# Swaps in a nanobody against a bacterial nucleotidyl transferase

The target was a bacterial nucleotidyl transferase of the AbiEii/AbiGii toxin family.

Target sequence: MFNSQVHTIILTRLLVDLYKDPYLQSALGFKGGTAAFIFYNLPRFSVDLDFDLLNPAKKELVFERVKSVLEKFGTLTEAVEKRYTLFFLLSYEKGQRNIKVEISKRSNLAEYELKGYLGISMLVMKQDFMAASKLSRQN

Starting nanobody (both chains numbered sequentially): EVQLQASGGGLVQAGGSLRLSCAASRSISTFLAMGWYRQAPGKQRELVASIFFDGYTDYPDSVKGRFAISRDNAENTVYLQMNSLKPEDTAVYYCNTALFGKQEFWGQGTQVTVSS

Folding the sequences together gives this model.
């Protein structure tokens, strides 16, 4: 049976641990529904993590570092480079919804700003760009 | 809405100990995470301890082994035990909390001054 509190705890710890790595902190732009919920007070909460790869040259090490962080929380049922994304599917507990982590390799014109959450600094897509994005939601 | 009251600050000599308390206006069993932060004059606020709903704790290297965060759900209070205090630990200490899926809430600060 899905437990949304447990899922939220694991999702949040994962987010924090990713951004504690200085290499990832400068390489990942946080976006999507979870970012909008945390930083822009949207009423719905996403169950996944979405990022932009801010520097294409960092792709290989980003993949390995993200994989390493995720493996602390459970079993990766998928960890692959796809055509447009680095894709990870984490099983942190049998019977619970898996956490999807996607890192887009697509170039874009989005702007990011440094925001704090739970003591960690994160590059977060600015709200205007999230409103124009297909991943952003309005109330 | 969450109100947090931090207390337990004061003047202490280097090598000494202090215990900070953060009392919440509602049950802390509903909080995703609680944390202690500090800010020295002219510096940015920094995390010194966090505790998650599942009991996971985290500390920066500067205080690891010297500071310990704990909570008491029955008293709706989070504690920061600070041992082996150094002059560079001098700061205003703040507690905060995040509810599940909500932005953070902050308490008023308590001054800690460590004399050499």
């Amino acid at each position: 049976m899905f437990n949304s509190q447990v899922h939220t705890i694991i999702l949040t710890r994962l987010l924090v641990d990713l951004y504690k790595d200085p290499y990832l902190q400068s390489a990942l732009g946080f976006k999507g529904g979870t970012a909008a919920f945390i930083f822009y007070n949207l009423p719905r909460f996403s169950v996944d993590l979405d990022f932009d790869l801010l520097n294409p040259a960092k792709k290989e090490l980003v993949f390995e570092r993200v994989k390493s962080v995720l493996e602390k929380f459970g079993t990766l049922t998928e960890a692959v480079e796809k055509r447009y994304t680095l894709f990870f599917l984490l099983s942190y507990e049998k019977g619970q919804r898996n956490i999807k982590v996607e890192i887009s390799k697509r170039s874009n014109l989005a702007e990011y700003e440094l925001k704090g959450y739970l003591g960690i600094s994160m590059l977060v897509m600015k709200q205007d760009f999230m409103a124009a994005s297909k991943l952003s939601r309005q109330n | 809405e969450v109100q947090l009251q931090a207390s337990g600050g004061g003047l202490v000599q280097a090598g000494g100990s202090l215990r900070l308390s953060c009392a919440a206006s509602r049950s802390i069993s509903t909080f995703l995470a609680m944390g202690w932060y500090r800010q020295a004059p002219g510096k940015q606020r920094e995390l010194v301890a966090s505790i998650f709903f599942d009991g996971y704790t985290d500390y920066p290297d500067s205080v690891k082994g010297r500071f310990a965060i704990s909570r008491d759900n029955a008293e709706n209070t989070v504690y920061l035990q600070m041992n082996s205090l150094k002059p560079e630990d001098t700061a205003v200490y703040y507690c905060n909390t995040a509810l599940f899926g909500k932005q953070e809430f902050w308490g008023q600060g308590t001054q800690v001054t460590v004399s050499s």

All structures and binding effects here were computed, and only experiments could confirm them.

1. With D54N and Y56D in the binder's CDR2, the modelled interface was about as good as before. D54 had formed a salt bridge with target R13, and Y56 had rested against that arginine. Neutral N54 lay against target I9 instead, while the short D56 scarcely reached R13. Those R13 contacts seemed dispensable, but the starting design remained the running best.

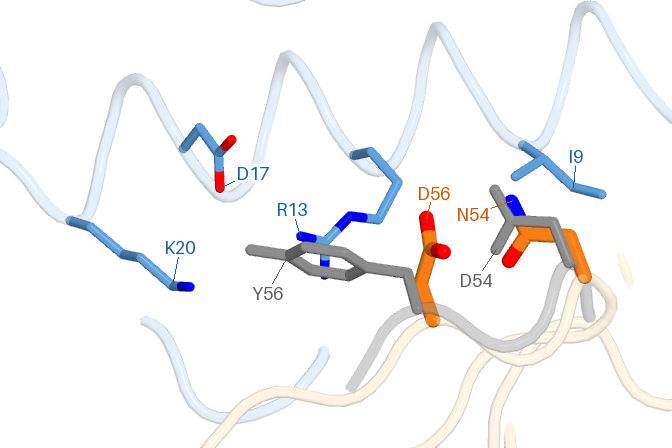
D54N and Y56D near target I9, R13, D17 and K20, with old side chains gray, new ones orange and target residues blue. Only one of the repeated predictions is pictured each time, with dashes for its possible hydrogen bonds; the text goes by what most predictions agree on, which may be fewer bonds.

2. The CDR1 swap L32Y was predicted to diminish binding sharply. Leucine had fitted against I9 and T12 on a target helix, whereas the tyrosine variant could not be placed reliably. Its larger, rigid ring may have crowded the helix, and the swap was dropped.

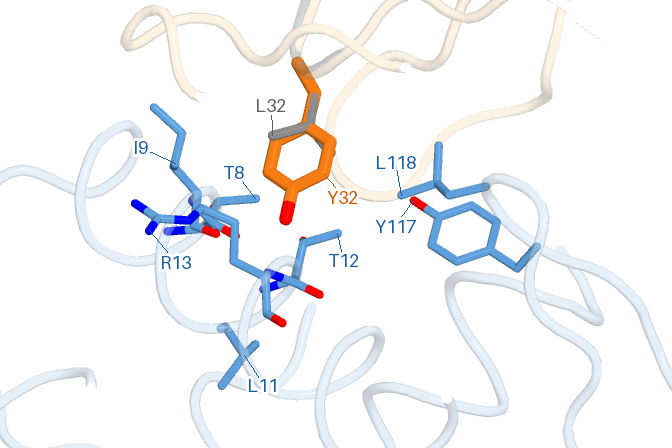
L32Y overlaid on the earlier pose, near target I9, T12 and Y117.

3. After G101M and K102N in CDR3, the modelled interface improved. Glycine had only grazed target F37, and lysine had brushed F37 and Y117. M101 now lay against target T8, T12, F37 and I38, and its backbone hydrogen-bonded to Y117. N102 met target F37 and I38 and hydrogen-bonded to N41. Nonpolar burial and new hydrogen bonds plausibly both helped, and the pair entered the running best.

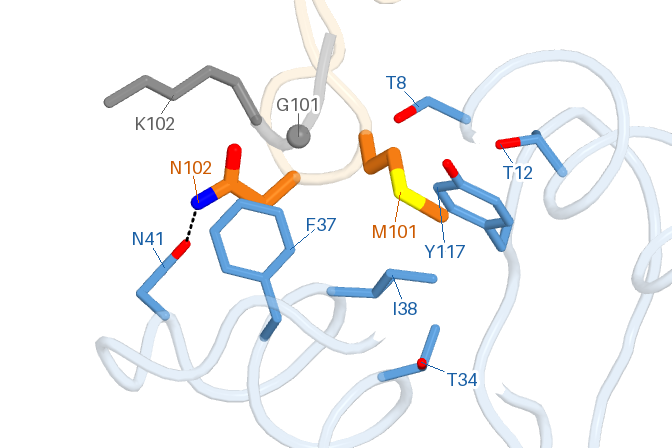
G101M and K102N among target T8, T12, F37, I38, N41 and Y117.

4. A98L, also in CDR3, was predicted to boost binding. Alanine had hardly reached target L118, while leucine settled against both Y117 and L118, where a strand gives way to a loop. The longer nonpolar side chain probably filled a gap beside these hydrophobic residues, and it was carried forward.

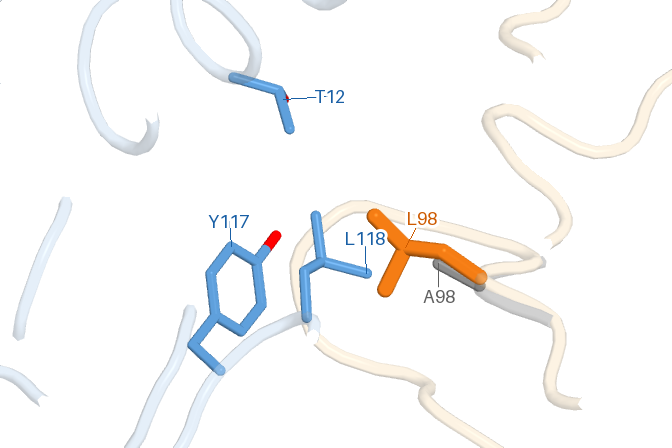
A98L beside target T12, Y117 and L118.

5. The modelled interface improved with F53V in CDR2 and L99A in CDR3. F53 had touched target Q5 and I9, and valine kept only I9. L99 had lacked a consistent partner, and alanine just brushed target Y117. The pose moved: binder F52 gained target L118, binder F100 gained target T8 and F37, and the binder's framework Y37 lost L118. Trimming bulk may have allowed a better seating, though neither swap could be credited alone. Both joined the running best.

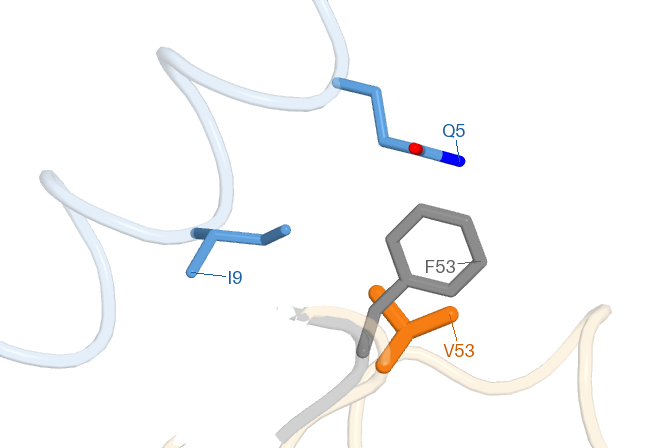
F53V beside target Q5 and I9.

6. Combining L32G in CDR1 with N102S in CDR3 was predicted to diminish binding greatly. L32 had covered target I9 and T12. In the running best, N102 lay against target I38, F39 and Y117, made a backbone-to-backbone hydrogen bond with I38, and bonded through its side chain to the G116 backbone. The variant had no dependable pose and was discarded. Lost packing at 32 or the shorter reach of serine could each have been responsible.

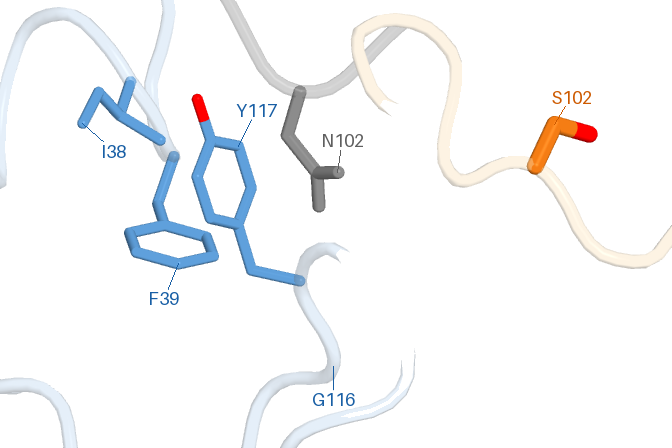
N102S overlaid on the earlier pose, with target I38, F39, G116 and Y117.

7. With M101L in CDR3, the modelled interface deteriorated. Methionine had lain against target F37 and N41. In a shifted pose, leucine met target T8, F37 and I38 and hydrogen-bonded through its backbone to Y117, while binder F100 lost T8 and I38. The branched side chain seemed to take over its neighbour's site, so the more flexible methionine stayed.

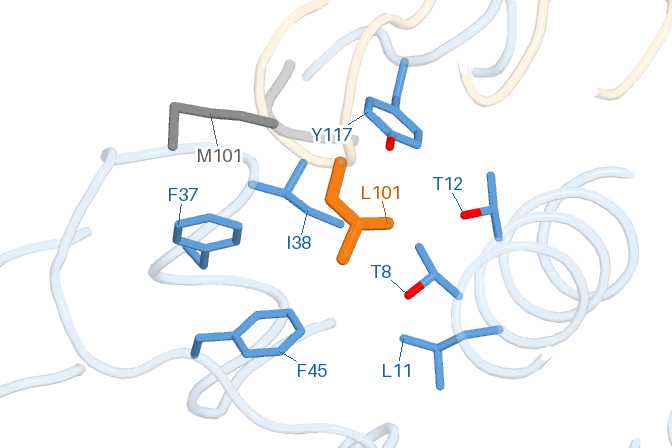
M101L among target T8, F37, I38 and Y117.

8. The CDR2 pair D54A and D58N was predicted to diminish binding severely. D54 had been touching target I9, and D58 had formed a salt bridge with target K20 despite lying near the like-charged D17. No trustworthy pose emerged for the variant. Neutralizing 58 would have removed attraction along with repulsion, but its effect could not be separated from that of A54. Neither swap was kept.

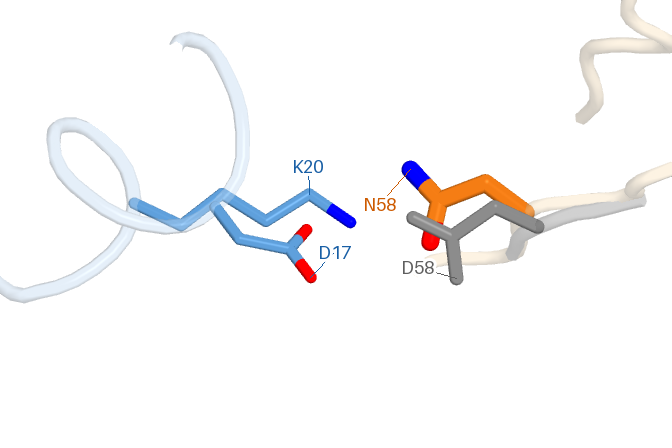
D58N overlaid on the earlier pose, near target D17 and K20.

9. When L32Y in CDR1 was paired with Y56L in CDR2, the modelled interface deteriorated badly. The original residues had rested on one target helix, L32 on I9 and T12 and Y56 on R13, and the variant found no convincing placement. Since L32Y alone had done the same in an earlier design, this discarded pair revealed little about leucine at 56.

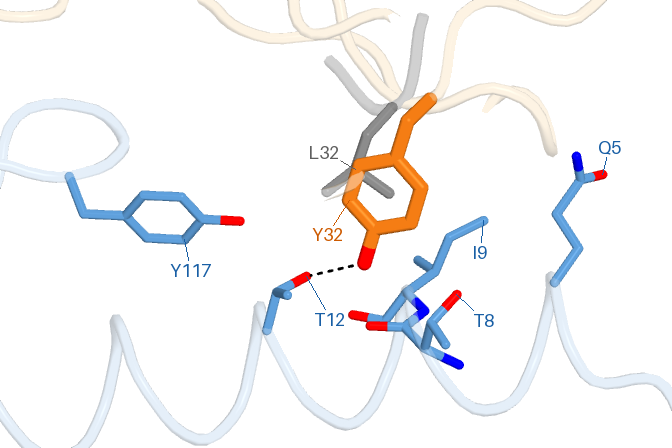
L32Y near target T8, I9, T12 and Y117.

10. V53I in CDR2 was predicted to diminish binding. Both side chains touched target I9, so the contacts did not explain the difference. Isoleucine's extra carbon may have fitted less comfortably against the helix, and valine was retained.

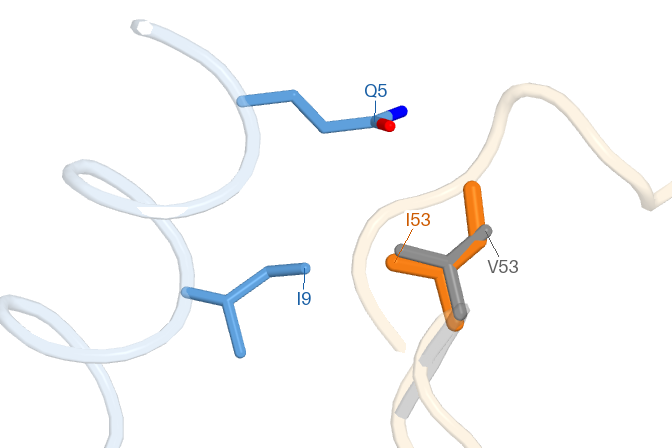
V53I beside target Q5 and I9.

11. The modelled interface deteriorated with F52Y in CDR2 and L98Y in CDR3. F52 had spanned target T12, R13 and L118, but Y52 lost L118. L98 had covered target Y117 and L118, whereas Y98 gave up Y117 and hydrogen-bonded to the backbone of target G119. The new polar bond apparently did not repay the lost nonpolar packing, and both swaps were set aside.

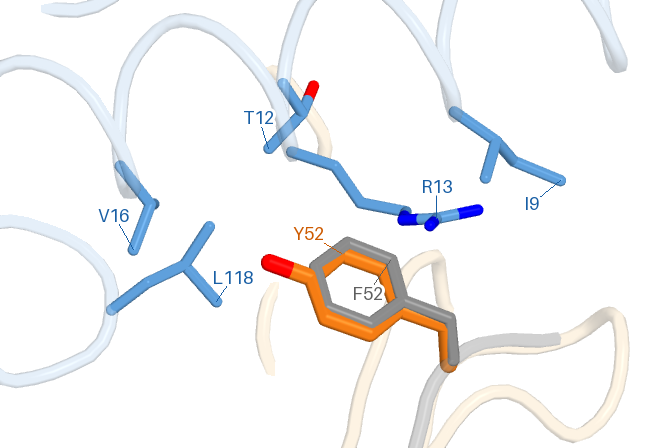
F52Y near target T12, R13 and L118.

12. V53A in CDR2 left predicted binding essentially unchanged. Alanine still reached target I9. Elsewhere, binder D54 regained its salt bridge with target R13, while binder F100 lost target T8 and I38, changes that may have offset each other. A small side chain seemed sufficient at 53, although the running best kept valine.

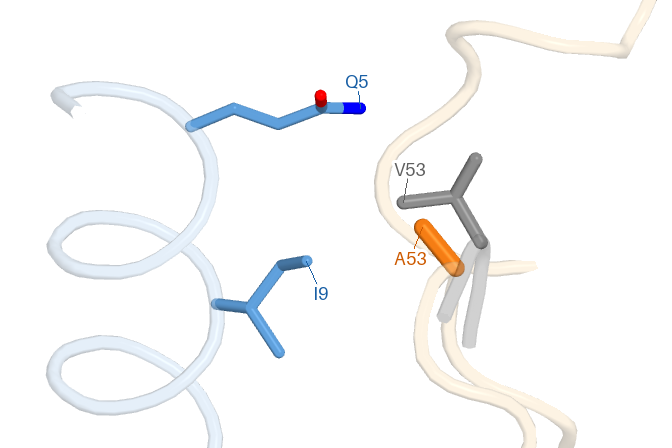
V53A beside target Q5 and I9.

13. With F52W and D54F in CDR2, the modelled interface deteriorated drastically. F52 had sat against target T12, R13 and L118, and D54 against I9, but the variant could not be positioned with confidence. Either enlarged side chain might have crowded the helix, and the pair was abandoned.

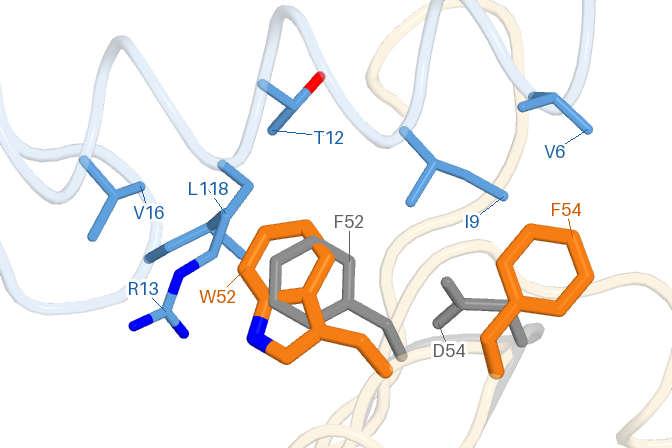
F52W and D54F near target I9, T12, R13 and L118.

14. The CDR3 swap N102L was predicted to diminish binding steeply. Asparagine's hydrogen bonds with target I38 and G116 disappeared as the pose changed. Leucine moved against target T8, F37 and I38, with a backbone hydrogen bond to Y117, while binder F100 lost target F37 and I38. Although similar in size, leucine lacks the amide that had probably held the loop in register. Asparagine stayed.

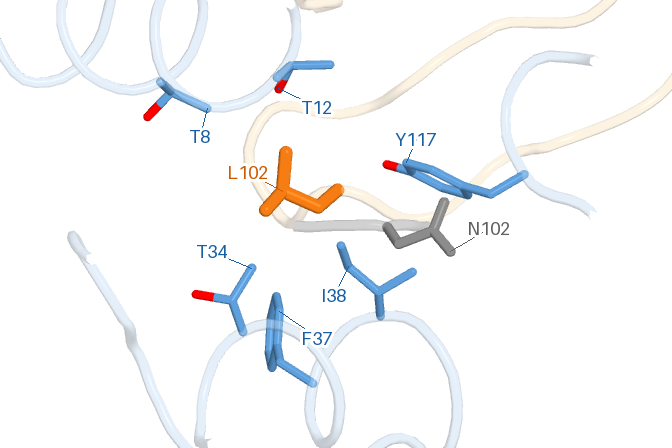
N102L with the old binder overlaid on the new pose, near target T8, F37, I38 and Y117.

15. F52D in CDR2 made the modelled interface deteriorate heavily. The phenyl ring had linked target T12, R13 and L118, and without it no reliable pose was found. Aspartate might in principle pair with R13, but it could hardly replace a broad nonpolar surface, and it was not adopted.

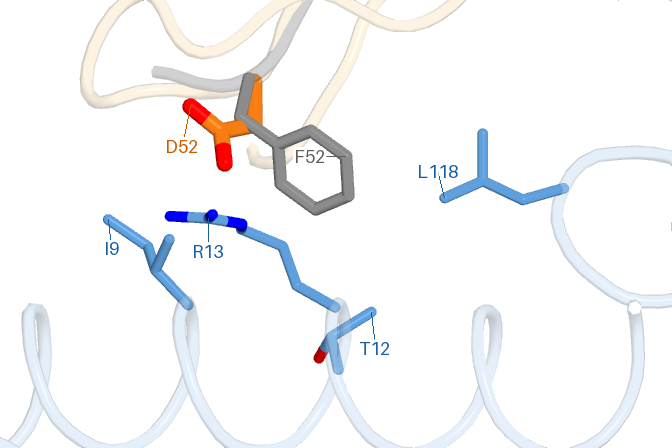
F52D overlaid on the earlier pose, with target T12, R13 and L118.

16. Together, L98M and F100L in CDR3 were predicted to diminish binding greatly. M98 kept leucine's contacts with target Y117 and L118. L100 kept phenylalanine's contacts with target T8, F37 and I38 and its backbone hydrogen bond to Y117, exchanging target S46 for F45. Such similar contacts left the large loss unexplained, though leucine may have filled the site less fully than a ring. The running best stood.

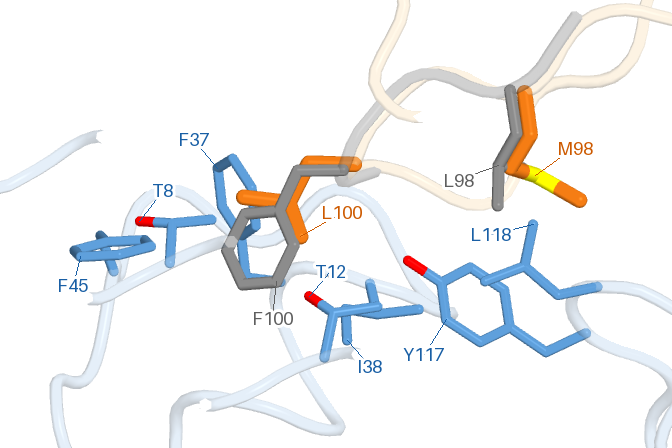
F100L and L98M among target T8, F37, I38, F45, Y117 and L118.

17. With D54I in CDR2, the modelled interface deteriorated sharply. Aspartate had touched target I9, yet this hydrophobic replacement gave no credible pose and was dropped. Every variant with a nonpolar residue at 54 had fared similarly, whereas asparagine had been tolerated alongside Y56D. A short polar side chain may have supported the loop's shape.

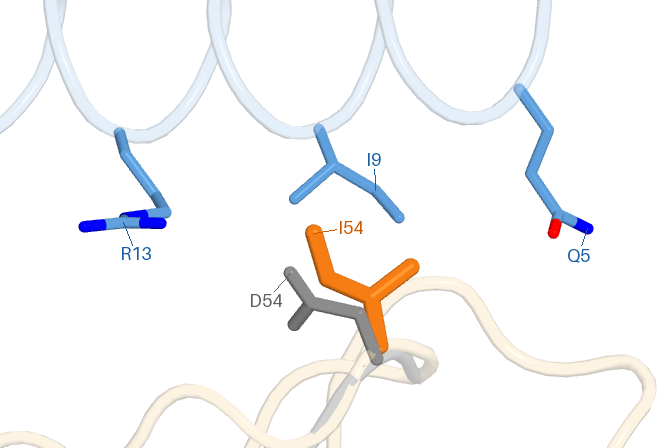
D54I overlaid on the earlier pose, near target Q5, I9 and R13.

The best design overall came from trial 5 and carried F53V, A98L, L99A, G101M and K102N. Its interface was modelled with confidence, and its predicted binding far exceeded that of the starting nanobody.

Final sequence: EVQLQASGGGLVQAGGSLRLSCAASRSISTFLAMGWYRQAPGKQRELVASIFVDGYTDYPDSVKGRFAISRDNAENTVYLQMNSLKPEDTAVYYCNTLAFMNQEFWGQGTQVTVSS

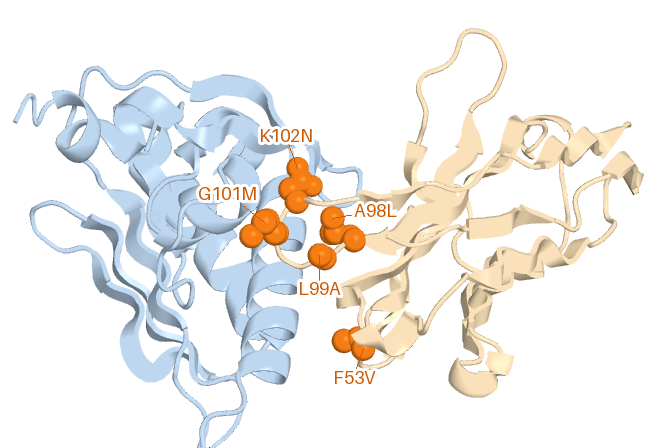
The final complex, with the target pale blue, the binder pale orange and side chains that differ from the start as orange spheres.

Against the target helix bearing I9, T12 and R13, the predictions favored binder L32 and F52, a small residue at 53 and a short polar one at 54. Binder D58 paired with target K20, though its contribution was never isolated. In CDR3, they favored L98 against target Y117 and L118, F100 against T8, F37 and I38, flexible M101 beside F37 and N41, and N102 for hydrogen bonds to the target backbone. They argued against tyrosine at 32, aspartate at 52, isoleucine at 53 or 54, and leucine at 101 or 102.